# Mutating a nanobody against a Meloidogyne LIM domain protein

The nanobody studied here covers a small surface on a LIM zinc-binding domain-containing protein from Meloidogyne. Helical segments present glutamine, histidine and hydrophobic side chains, bordered by loops that carry positive charge.

Target sequence: MEPFGISYRPGEFQNPKCERCEQEITTGEKLVMDRKTIHKGCFKCAICDKILEHGSSGLDNGLAKYGPIWLCRQHLLLDPTTKEQMVAQKGFKQRGAKKK

Starting nanobody: EVQLVESGGGLVQPGRSLTLSCAASGFTVSSYTMTWYRQAPGKQRELVAFIIGGSTDYADSVKGRFTISRDNAKNSIYLQMNSLRPEDTALYYCAAIPLNQPLDEDNADYWGQGTQVTVSS

The predicted pose of the binder on its target:
């Protein structure tokens, strides 16, 4: 049985989707950082999982192929090749890649 | 067996320089974030400097005065300390933190025994 005029379930309006983990963000967990909408818990260093704070991190645009990647001050200093190797080793997947 | 051995500490007058050395054996320094920490009497241990890959960074209190470096052929790191001040008096430690770990001292795989630096008239 379908609701009148709209095919939906109650509460089906879209919550924002976390740009880091691509899962729904529920009430109280939303953070906007560097113009990206993410879970508060996803604001962590992609390499070491350190919880990040304002001014002690950076969005690494060289890793944008994996989605938005934040790194702590320590790991921001790595060369691009090492960053990508370590991010890939953590299991991050390139976005927009076609399945082989 | 793994070891980190610091040396080069001593008593110096304010404004003078010292170079600390940390020689590693049993692991390769370039495979770690190599760090210098210091602990003054009655104070918490604090990060002084680190070298990760080809990059370095420093605590604000030592920027412009201290320089960390690495010599991969000698498997060693160094801390060049210029313009020393009495507040630099501390036991200085080198430590090795895995590249994939935060700089928290609890994440160090290896510690040296420390070398004392005393800056006094």
């Amino acid at each position: 049985m379908e609701p009148f005029g709209i095919s939906y379930r109650p509460g089906e309006f879209q919550n924002p989707k976390c740009e880091r983990c691509e899962q729904e963000i529920t009430t109280g967990e939303k953070l906007v950082m560097d113009r990206k909408t993410i879970h508060k818990g996803c604001f962590k260093c992609a390499i070491c999982d350190k919880i990040l704070e304002h001014g002690s991190s950076g969005l690494d645009n060289g890793l944008a192929k994996y989605g938005p990647i934040w790194l702590c001050r320590q790991h921001l200093l790595l060369d691009p090749t090492t960053k990508e190797q370590m991010v890939a080793q953590k299991g991050f997947k390139q976005r927009g890649a076609k399945k082989k | 067996e793994v070891q980190l051995v610091e040396s080069g500490g001593g008593l110096v007058q304010p404004g003078r320089s010292l170079t600390l050395s940390c020689a590693a054996s049993g692991f390769t320094v370039s495979s770690y974030t190599m760090t210098w920490y210091r602990q003054a009497p009655g104070k918490q241990r604090e990060l002084v400097a680190f070298i990760i890959g080809g990059s370095t960074d420093y605590a604000d209190s030592v920027k412009g005065r201290f320089t960390i470096s690495r010599d991969n052929a000698k498997n060693s790191i160094y801390l060049q300390m210029n313009s020393l001040r009495p507040e630099d008096t501390a036991l200085y430690y080198c430590a090795a933190i895995p590249l994939n770990q935060p700089l928290d001292e609890d994440n160090a795989d290896y510690w040296g025994q420390g070398t004392q630096v005393t800056v006094s008239s």

Every structure, and every gain, loss or tie, is a computational estimate rather than a measurement. Residues are numbered sequentially along each chain, not by an antibody scheme. Each variant mutates the baseline, meaning the best nanobody so far, and is compared with it.

## D57N, P98S and L103V

On the binder, Asp57 in CDR2 forms a salt bridge with target Arg73. In CDR3, Pro98 has no steady contact, while Leu103 rests against target Gln74 and hydrogen-bonds to it through the backbone. What is the expected effect of these mutations on binding?

Result: Binding is expected to diminish greatly, and no reliable pose emerges. Losing the charge pair while shortening Leu103 may be responsible, but no mutation is isolated.

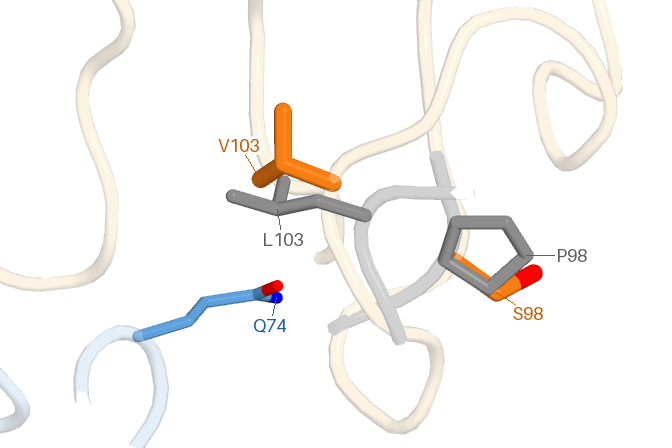
L103V and P98S near target Gln74, with old side chains gray, new ones orange and target residues blue. The close-ups each come from a single predicted structure, whose polar contacts are dashed; some don't hold up in repeat predictions, and the text doesn't count them.

## F50Y and D57P

In CDR2, Phe50 lies against target Gln74 and Leu77, and Asp57 pairs with target Arg73. Is this variant a predicted improvement or a regression?

Result: Neither; it performs about on par, and the baseline stays. Tyr50 only grazes target Gln74 and Leu77, while Pro57 trades the salt bridge for contact with Leu77. Binder Lys63 no longer sits near the like-charged target Arg73, so gains and losses may cancel.

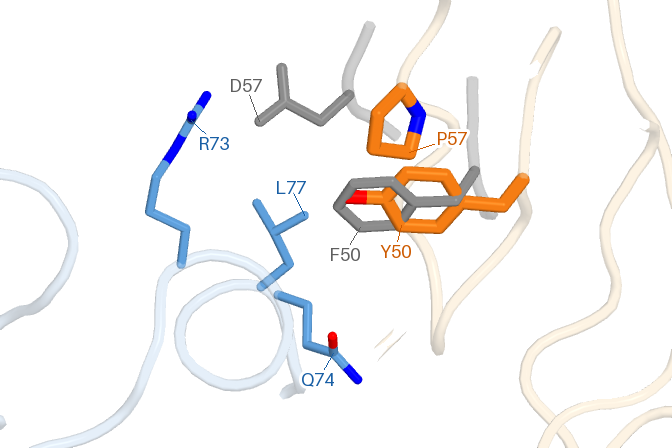
F50Y and D57P with target Arg73, Gln74 and Leu77.

## I52Y, D57Y and N100Y

Tyrosines replace Ile52 in CDR2, which nestles against target Gln74, Leu77 and Leu78; the salt-bridging Asp57; and Asn100 in CDR3, which brushes target Ile47, Cys48, His75 and Met86. What is the net effect on predicted binding?

Result: A large net loss, with no dependable placement on the target. The bulky rings may not fit where the smaller side chains sit.

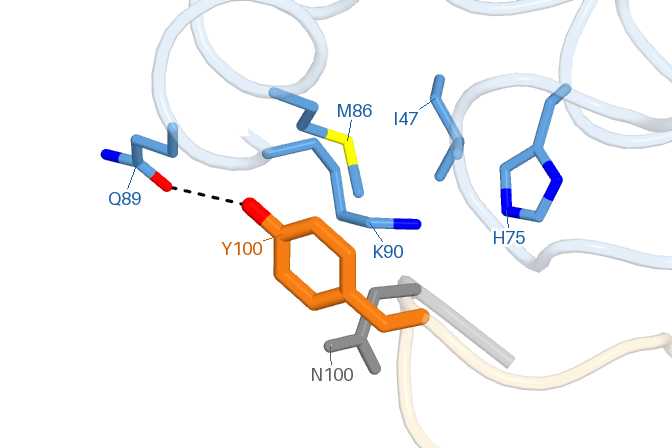
N100Y with target Ile47, His75 and Met86.

## F50M and L99W

Binder Phe50 contacts target Gln74 and Leu77, and the backbone of Leu99 in CDR3 hydrogen-bonds to target His75. Is this variant predicted to be a poorer binder than the baseline?

Result: Yes, much poorer, and its pose is uncertain. Tryptophan may crowd the backbone away from target His75, though its effect cannot be separated from methionine's.

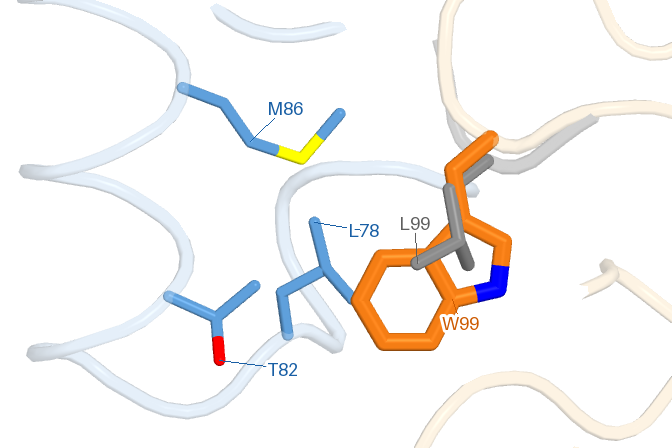
L99W with target Leu78, Thr82 and Met86.

## T33N and S55F

Thr33 in CDR1 hydrogen-bonds to target Gln74. Ser55 in CDR2 lies against target Leu77 and hydrogen-bonds to its backbone. Does predicted binding go up, go down or stay flat?

Result: Sharply down, without a convincing complex. Phenylalanine may be too large for position 55, and asparagine may suit position 33 poorly.

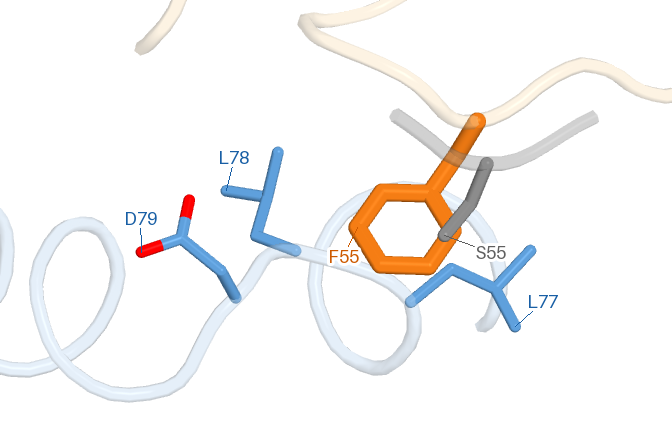
S55F with target Leu77, Leu78 and Asp79.

## T33I and P102S

Binder Thr33 offers its hydroxyl to target Gln74, while Pro102 in CDR3 sits against target Cys48 and Lys50. How are these mutations expected to affect binding?

Result: They are expected to enhance it, and this variant becomes the baseline. Ser102 keeps proline's contacts, but Ile33 only skims target Gln74, which also loses its hydrogen bonds to the backbones of binder Gln101 and Leu103. The contacts do not explain the gain.

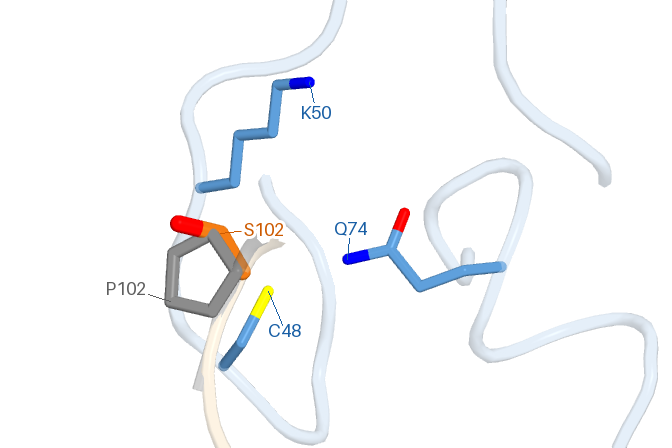
P102S with target Cys48, Lys50 and Gln74.

## N100F, Q101T and S102V

In CDR3, Asn100 and Gln101 lightly touch the target around Cys48 and His75, and Ser102 meets target Cys48 and Lys50. Does modelled binding improve or regress?

Result: It regresses severely, leaving no trustworthy pose. An aromatic ring followed by two beta-branched residues may distort the loop.

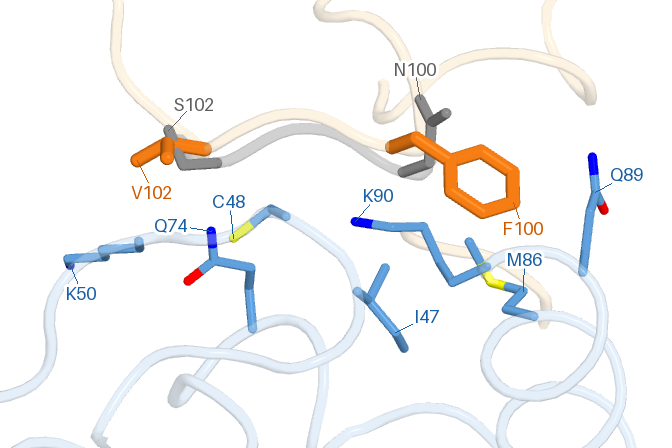
N100F and S102V with target Ile47, Cys48, Lys50 and Met86.

## N100Q, S102L and L103T

Binder Asn100 makes only glancing contacts, Ser102 adjoins target Cys48 and Lys50, and Leu103 leans on target Gln74. What is the net change in computed binding?

Result: A net loss. Gln100 stays peripheral, Leu102 also reaches target Gln74, and the backbones of binder Gln101 and Thr103 hydrogen-bond to that glutamine. However, binder Ile52 loses its contact with it and Asp57 loses its salt bridge, suggesting that CDR3 gains at CDR2's expense.

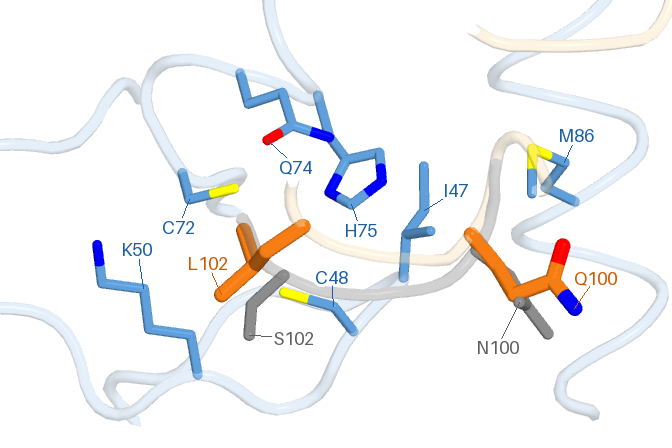
S102L and N100Q with target Cys48, Lys50, Gln74 and His75.

## S55L and Q101M

Binder Ser55 hydrogen-bonds to the backbone of target Leu77, while Gln101 grazes target Cys48, Gln74 and His75. Is a poorer binder predicted?

Result: Yes, a far poorer one, with no settled pose. As with phenylalanine earlier, bulk at position 55 is a plausible but unisolated cause.

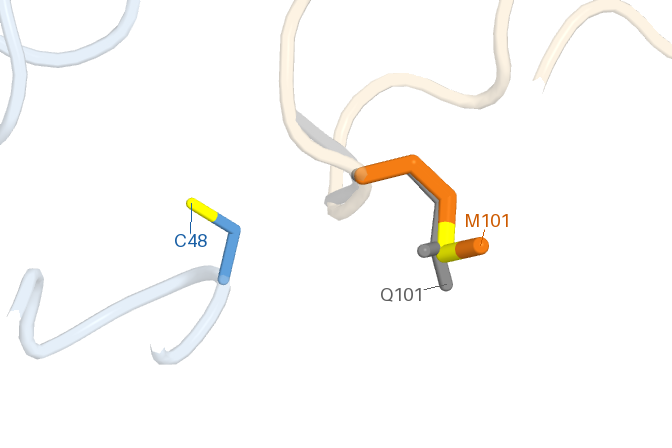
Q101M with target Cys48.

## D57N, Q101K and S102P

Binder Asp57 pairs with target Arg73, Gln101 sits at the interface's edge, and Ser102 contacts target Cys48 and Lys50. Is predicted binding up, down or flat?

Result: Roughly flat, so the baseline stays. Asn57 gives up the salt bridge and just reaches target Leu77, while Lys101 and Pro102 keep their predecessors' contacts. The charge pair appears dispensable in this combination.

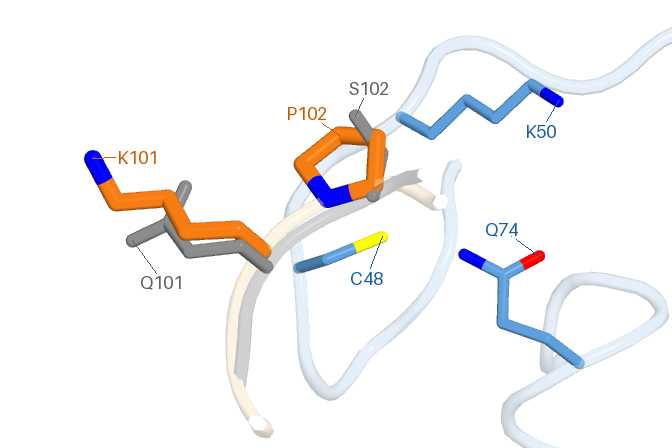
S102P and Q101K with target Cys48, Lys50 and Gln74.

## G54K and S102P

Gly54 in CDR2 has no lasting target contact, and binder Ser102 lies against target Cys48 and Lys50. What effect on binding is expected?

Result: Binding is expected to strengthen, and both mutations enter the baseline. Lys54 finds no steady partner and Pro102 touches what serine did, so the contacts offer no explanation. Replacing glycine and restoring proline might stiffen the loops.

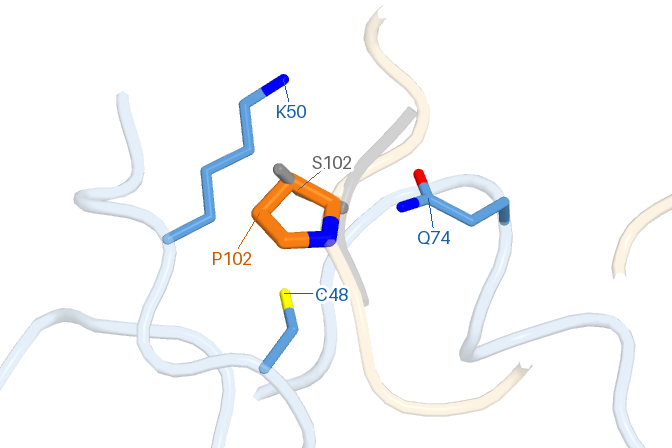
S102P with target Cys48, Lys50 and Gln74.

## I52P, N100D and L103I

Binder Ile52 now fits against target Gln74, His75, Leu77 and Leu78. In CDR3, Asn100 is peripheral and Leu103 contacts target Gln74. Is the prediction an improvement or a regression?

Result: A large regression, with the pose unresolved. Proline lacks isoleucine's reach and a backbone hydrogen-bond donor, so it may disrupt this central contact, although the other mutations could contribute.

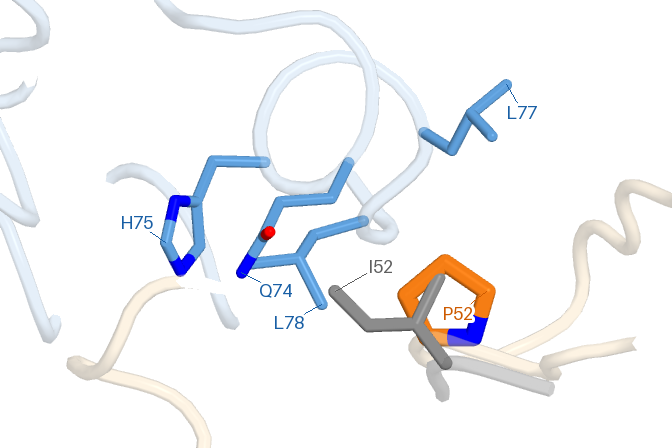
I52P with target Gln74, His75, Leu77 and Leu78.

## S55G, N107S and A108V

Binder Ser55 touches target Leu77 and bonds to its backbone, whereas Asn107 and Ala108 in CDR3 make no consistent contact. What is the net effect on modelled binding?

Result: A net gain, and all three mutations are carried forward. Gly55 loses the hydrogen bond and scarcely meets target Leu77, and Ser107 and Val108 remain without steady partners. Glycine may ease the CDR2 turn, but the contacts do not account for the improvement.

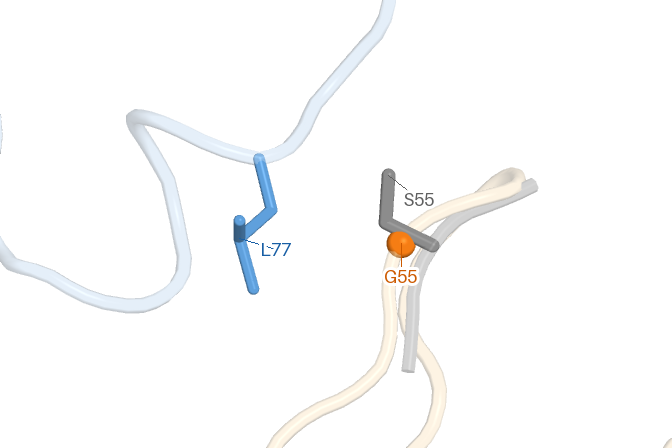
S55G with target Leu77.

## I33V, I52M and T56F

Binder Ile33 brushes target Gln74 and His75, Ile52 occupies the central patch, and Thr56 in CDR2 skims target Leu77. Is this variant expected to bind more poorly?

Result: Yes, far more poorly, and it cannot be placed reliably. Flexible methionine may fit less snugly than isoleucine, or Phe56 may crowd the surface.

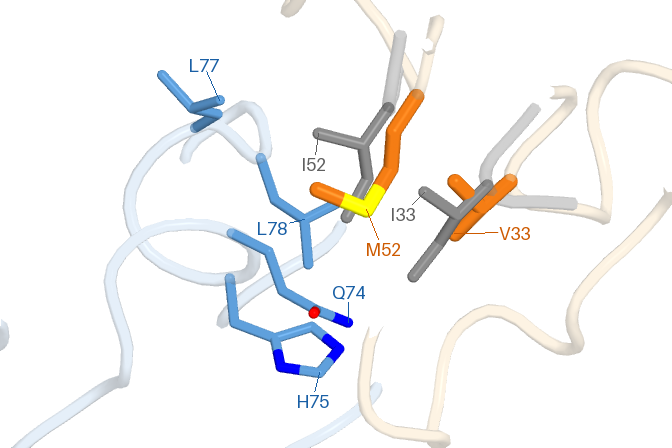
I52M and I33V with target Gln74, His75, Leu77 and Leu78.

## D57N and Q101I

Binder Asp57 bridges to target Arg73, and Gln101 lightly meets target Cys48, Gln74 and His75. Does computed binding move up, move down or stay flat?

Result: Steeply down, with no credible pose. Since D57N is tolerated alongside Q101K and S102P, suspicion falls on the branched, hydrophobic Ile101, though the baseline has also changed.

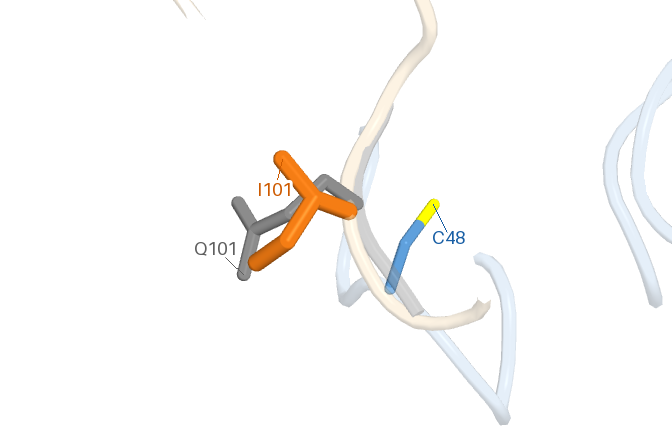
Q101I with target Cys48.

## I33T, G55A and N100D

These binder residues all make faint contacts: Ile33 with target Gln74 and His75, Gly55 with target Leu77, and Asn100 with target Ile47, Cys48, His75 and Met86. What is the expected effect on binding?

Result: Binding is expected to weaken. Yet Ala55 settles against target Leu77, and the backbones of binder Gln101 and Leu103 regain hydrogen bonds to target Gln74. Thr33 and Asp100 touch only lightly, and binder Ile52 loses target His75. That loss, or a charge beside hydrophobic residues, may outweigh the added bonds.

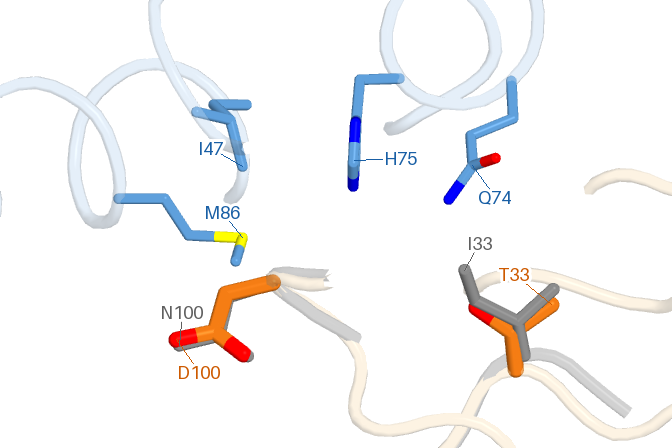
N100D and I33T with target Ile47, Gln74, His75 and Met86.

## G53R, G55S and D57N

In CDR2, Gly53 grazes target Leu78, Gly55 grazes target Leu77, and Asp57 pairs with target Arg73. Is this a modelled improvement or a regression?

Result: A major regression, with no well-defined pose. A long, charged arginine may be poorly accommodated beside the target's leucines, but it is not tested alone.

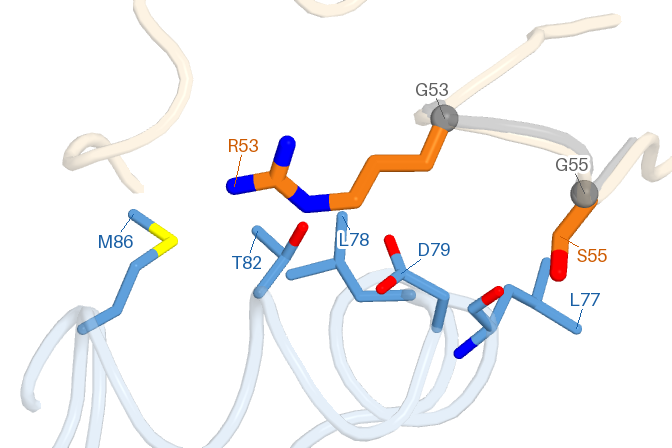
G53R and G55S, overlaid on the baseline's pose, with target Leu77, Leu78 and Asp79.

## G53Y and D104E

Binder Gly53 hardly reaches target Leu78, and Asp104 in CDR3 has no steady partner. What is the net effect on predicted binding?

Result: A large net loss, despite new contacts. Tyr53 lies against target Leu78 and Thr82, Glu104 forms a salt bridge with target Lys50, and binder Phe50 and Asp57 press against target Arg73. Binder Ile52 loses target His75, hinting at a shifted fit, but the contacts do not explain so large a drop.

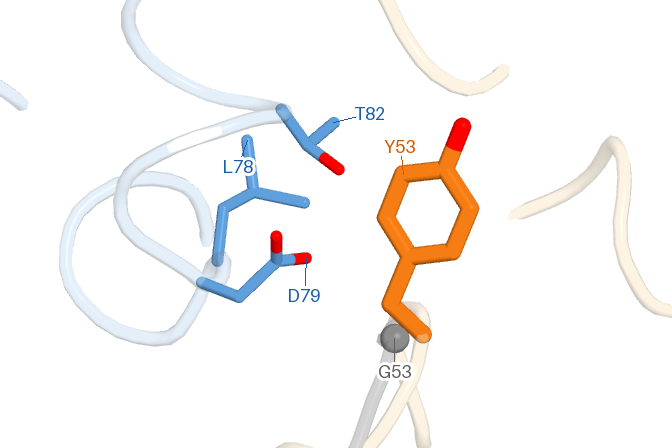
G53Y with target Leu78, Asp79 and Thr82.

## F50M, L99I and Q101S

Binder Phe50 covers target Gln74 and Leu77. In CDR3, Leu99 touches target Met86 and bonds through its backbone to target His75, while Gln101 is peripheral. Is this variant predicted to be a poorer binder?

Result: No, a roughly equivalent one, and the baseline stays. Met50 retains only target Gln74, Ser101 stays peripheral, and binder Ile52 loses target His75. Ile99 keeps the backbone bond and exchanges target Met86 for Leu78, perhaps an even hydrophobic trade. Tolerance of Met50 here suggests that tryptophan is the greater problem in the F50M and L99W variant.

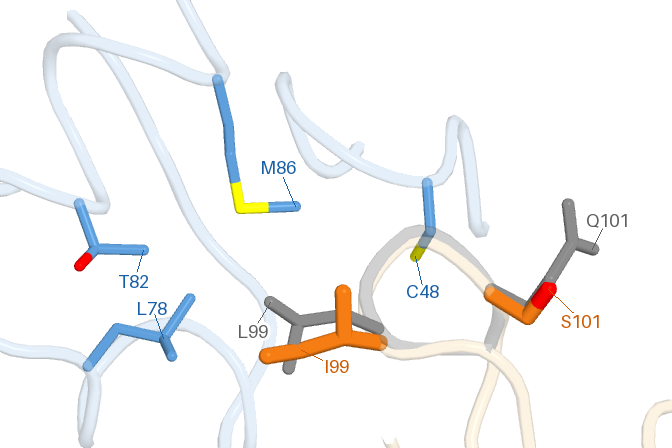
L99I and Q101S with target Cys48, Leu78, Thr82 and Met86.

## What this target wants from a binder

The best design carries T33I, G54K, S55G, N107S and A108V. It is predicted to bind far better than the starting nanobody, with moderate confidence in its modelled interface.

Final sequence: EVQLVESGGGLVQPGRSLTLSCAASGFTVSSYIMTWYRQAPGKQRELVAFIIGKGTDYADSVKGRFTISRDNAKNSIYLQMNSLRPEDTALYYCAAIPLNQPLDEDSVDYWGQGTQVTVSS

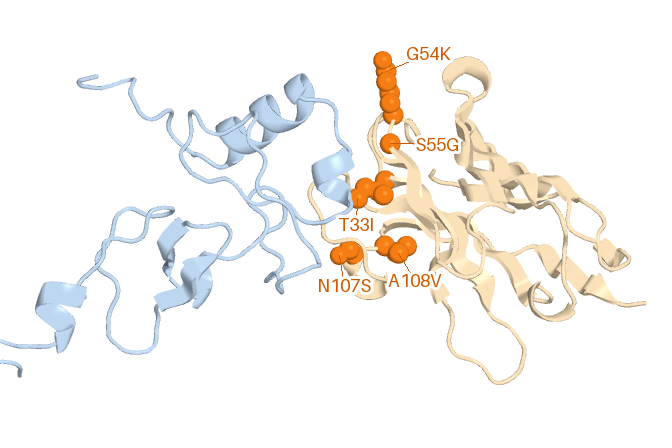
The final complex, with the target pale blue, the binder pale orange and side chains that differ from the start as orange spheres.

The predictions favor hydrophobic coverage of target Gln74, His75, Leu77 and Leu78, centered on binder Ile52 and supported by Phe50 and Leu103. Every variant replacing Ile52 or Leu103 fares worse, though always with other mutations present. Binder position 99 suits a medium aliphatic residue whose backbone bonds to target His75, and proline or serine at 102 covers target Cys48 and Lys50. Binder Asp57 complements target Arg73, although some combinations do without that salt bridge.

Around this core, the predictions favor combinations with isoleucine at 33, lysine at 54 and glycine at 53 and 55. They disfavor variants with bulky residues at 53 or 55, aromatic rings at 99 or 100, or aspartate at 100. Extra hydrogen bonds and salt bridges alone are a poor guide to predicted binding on this surface.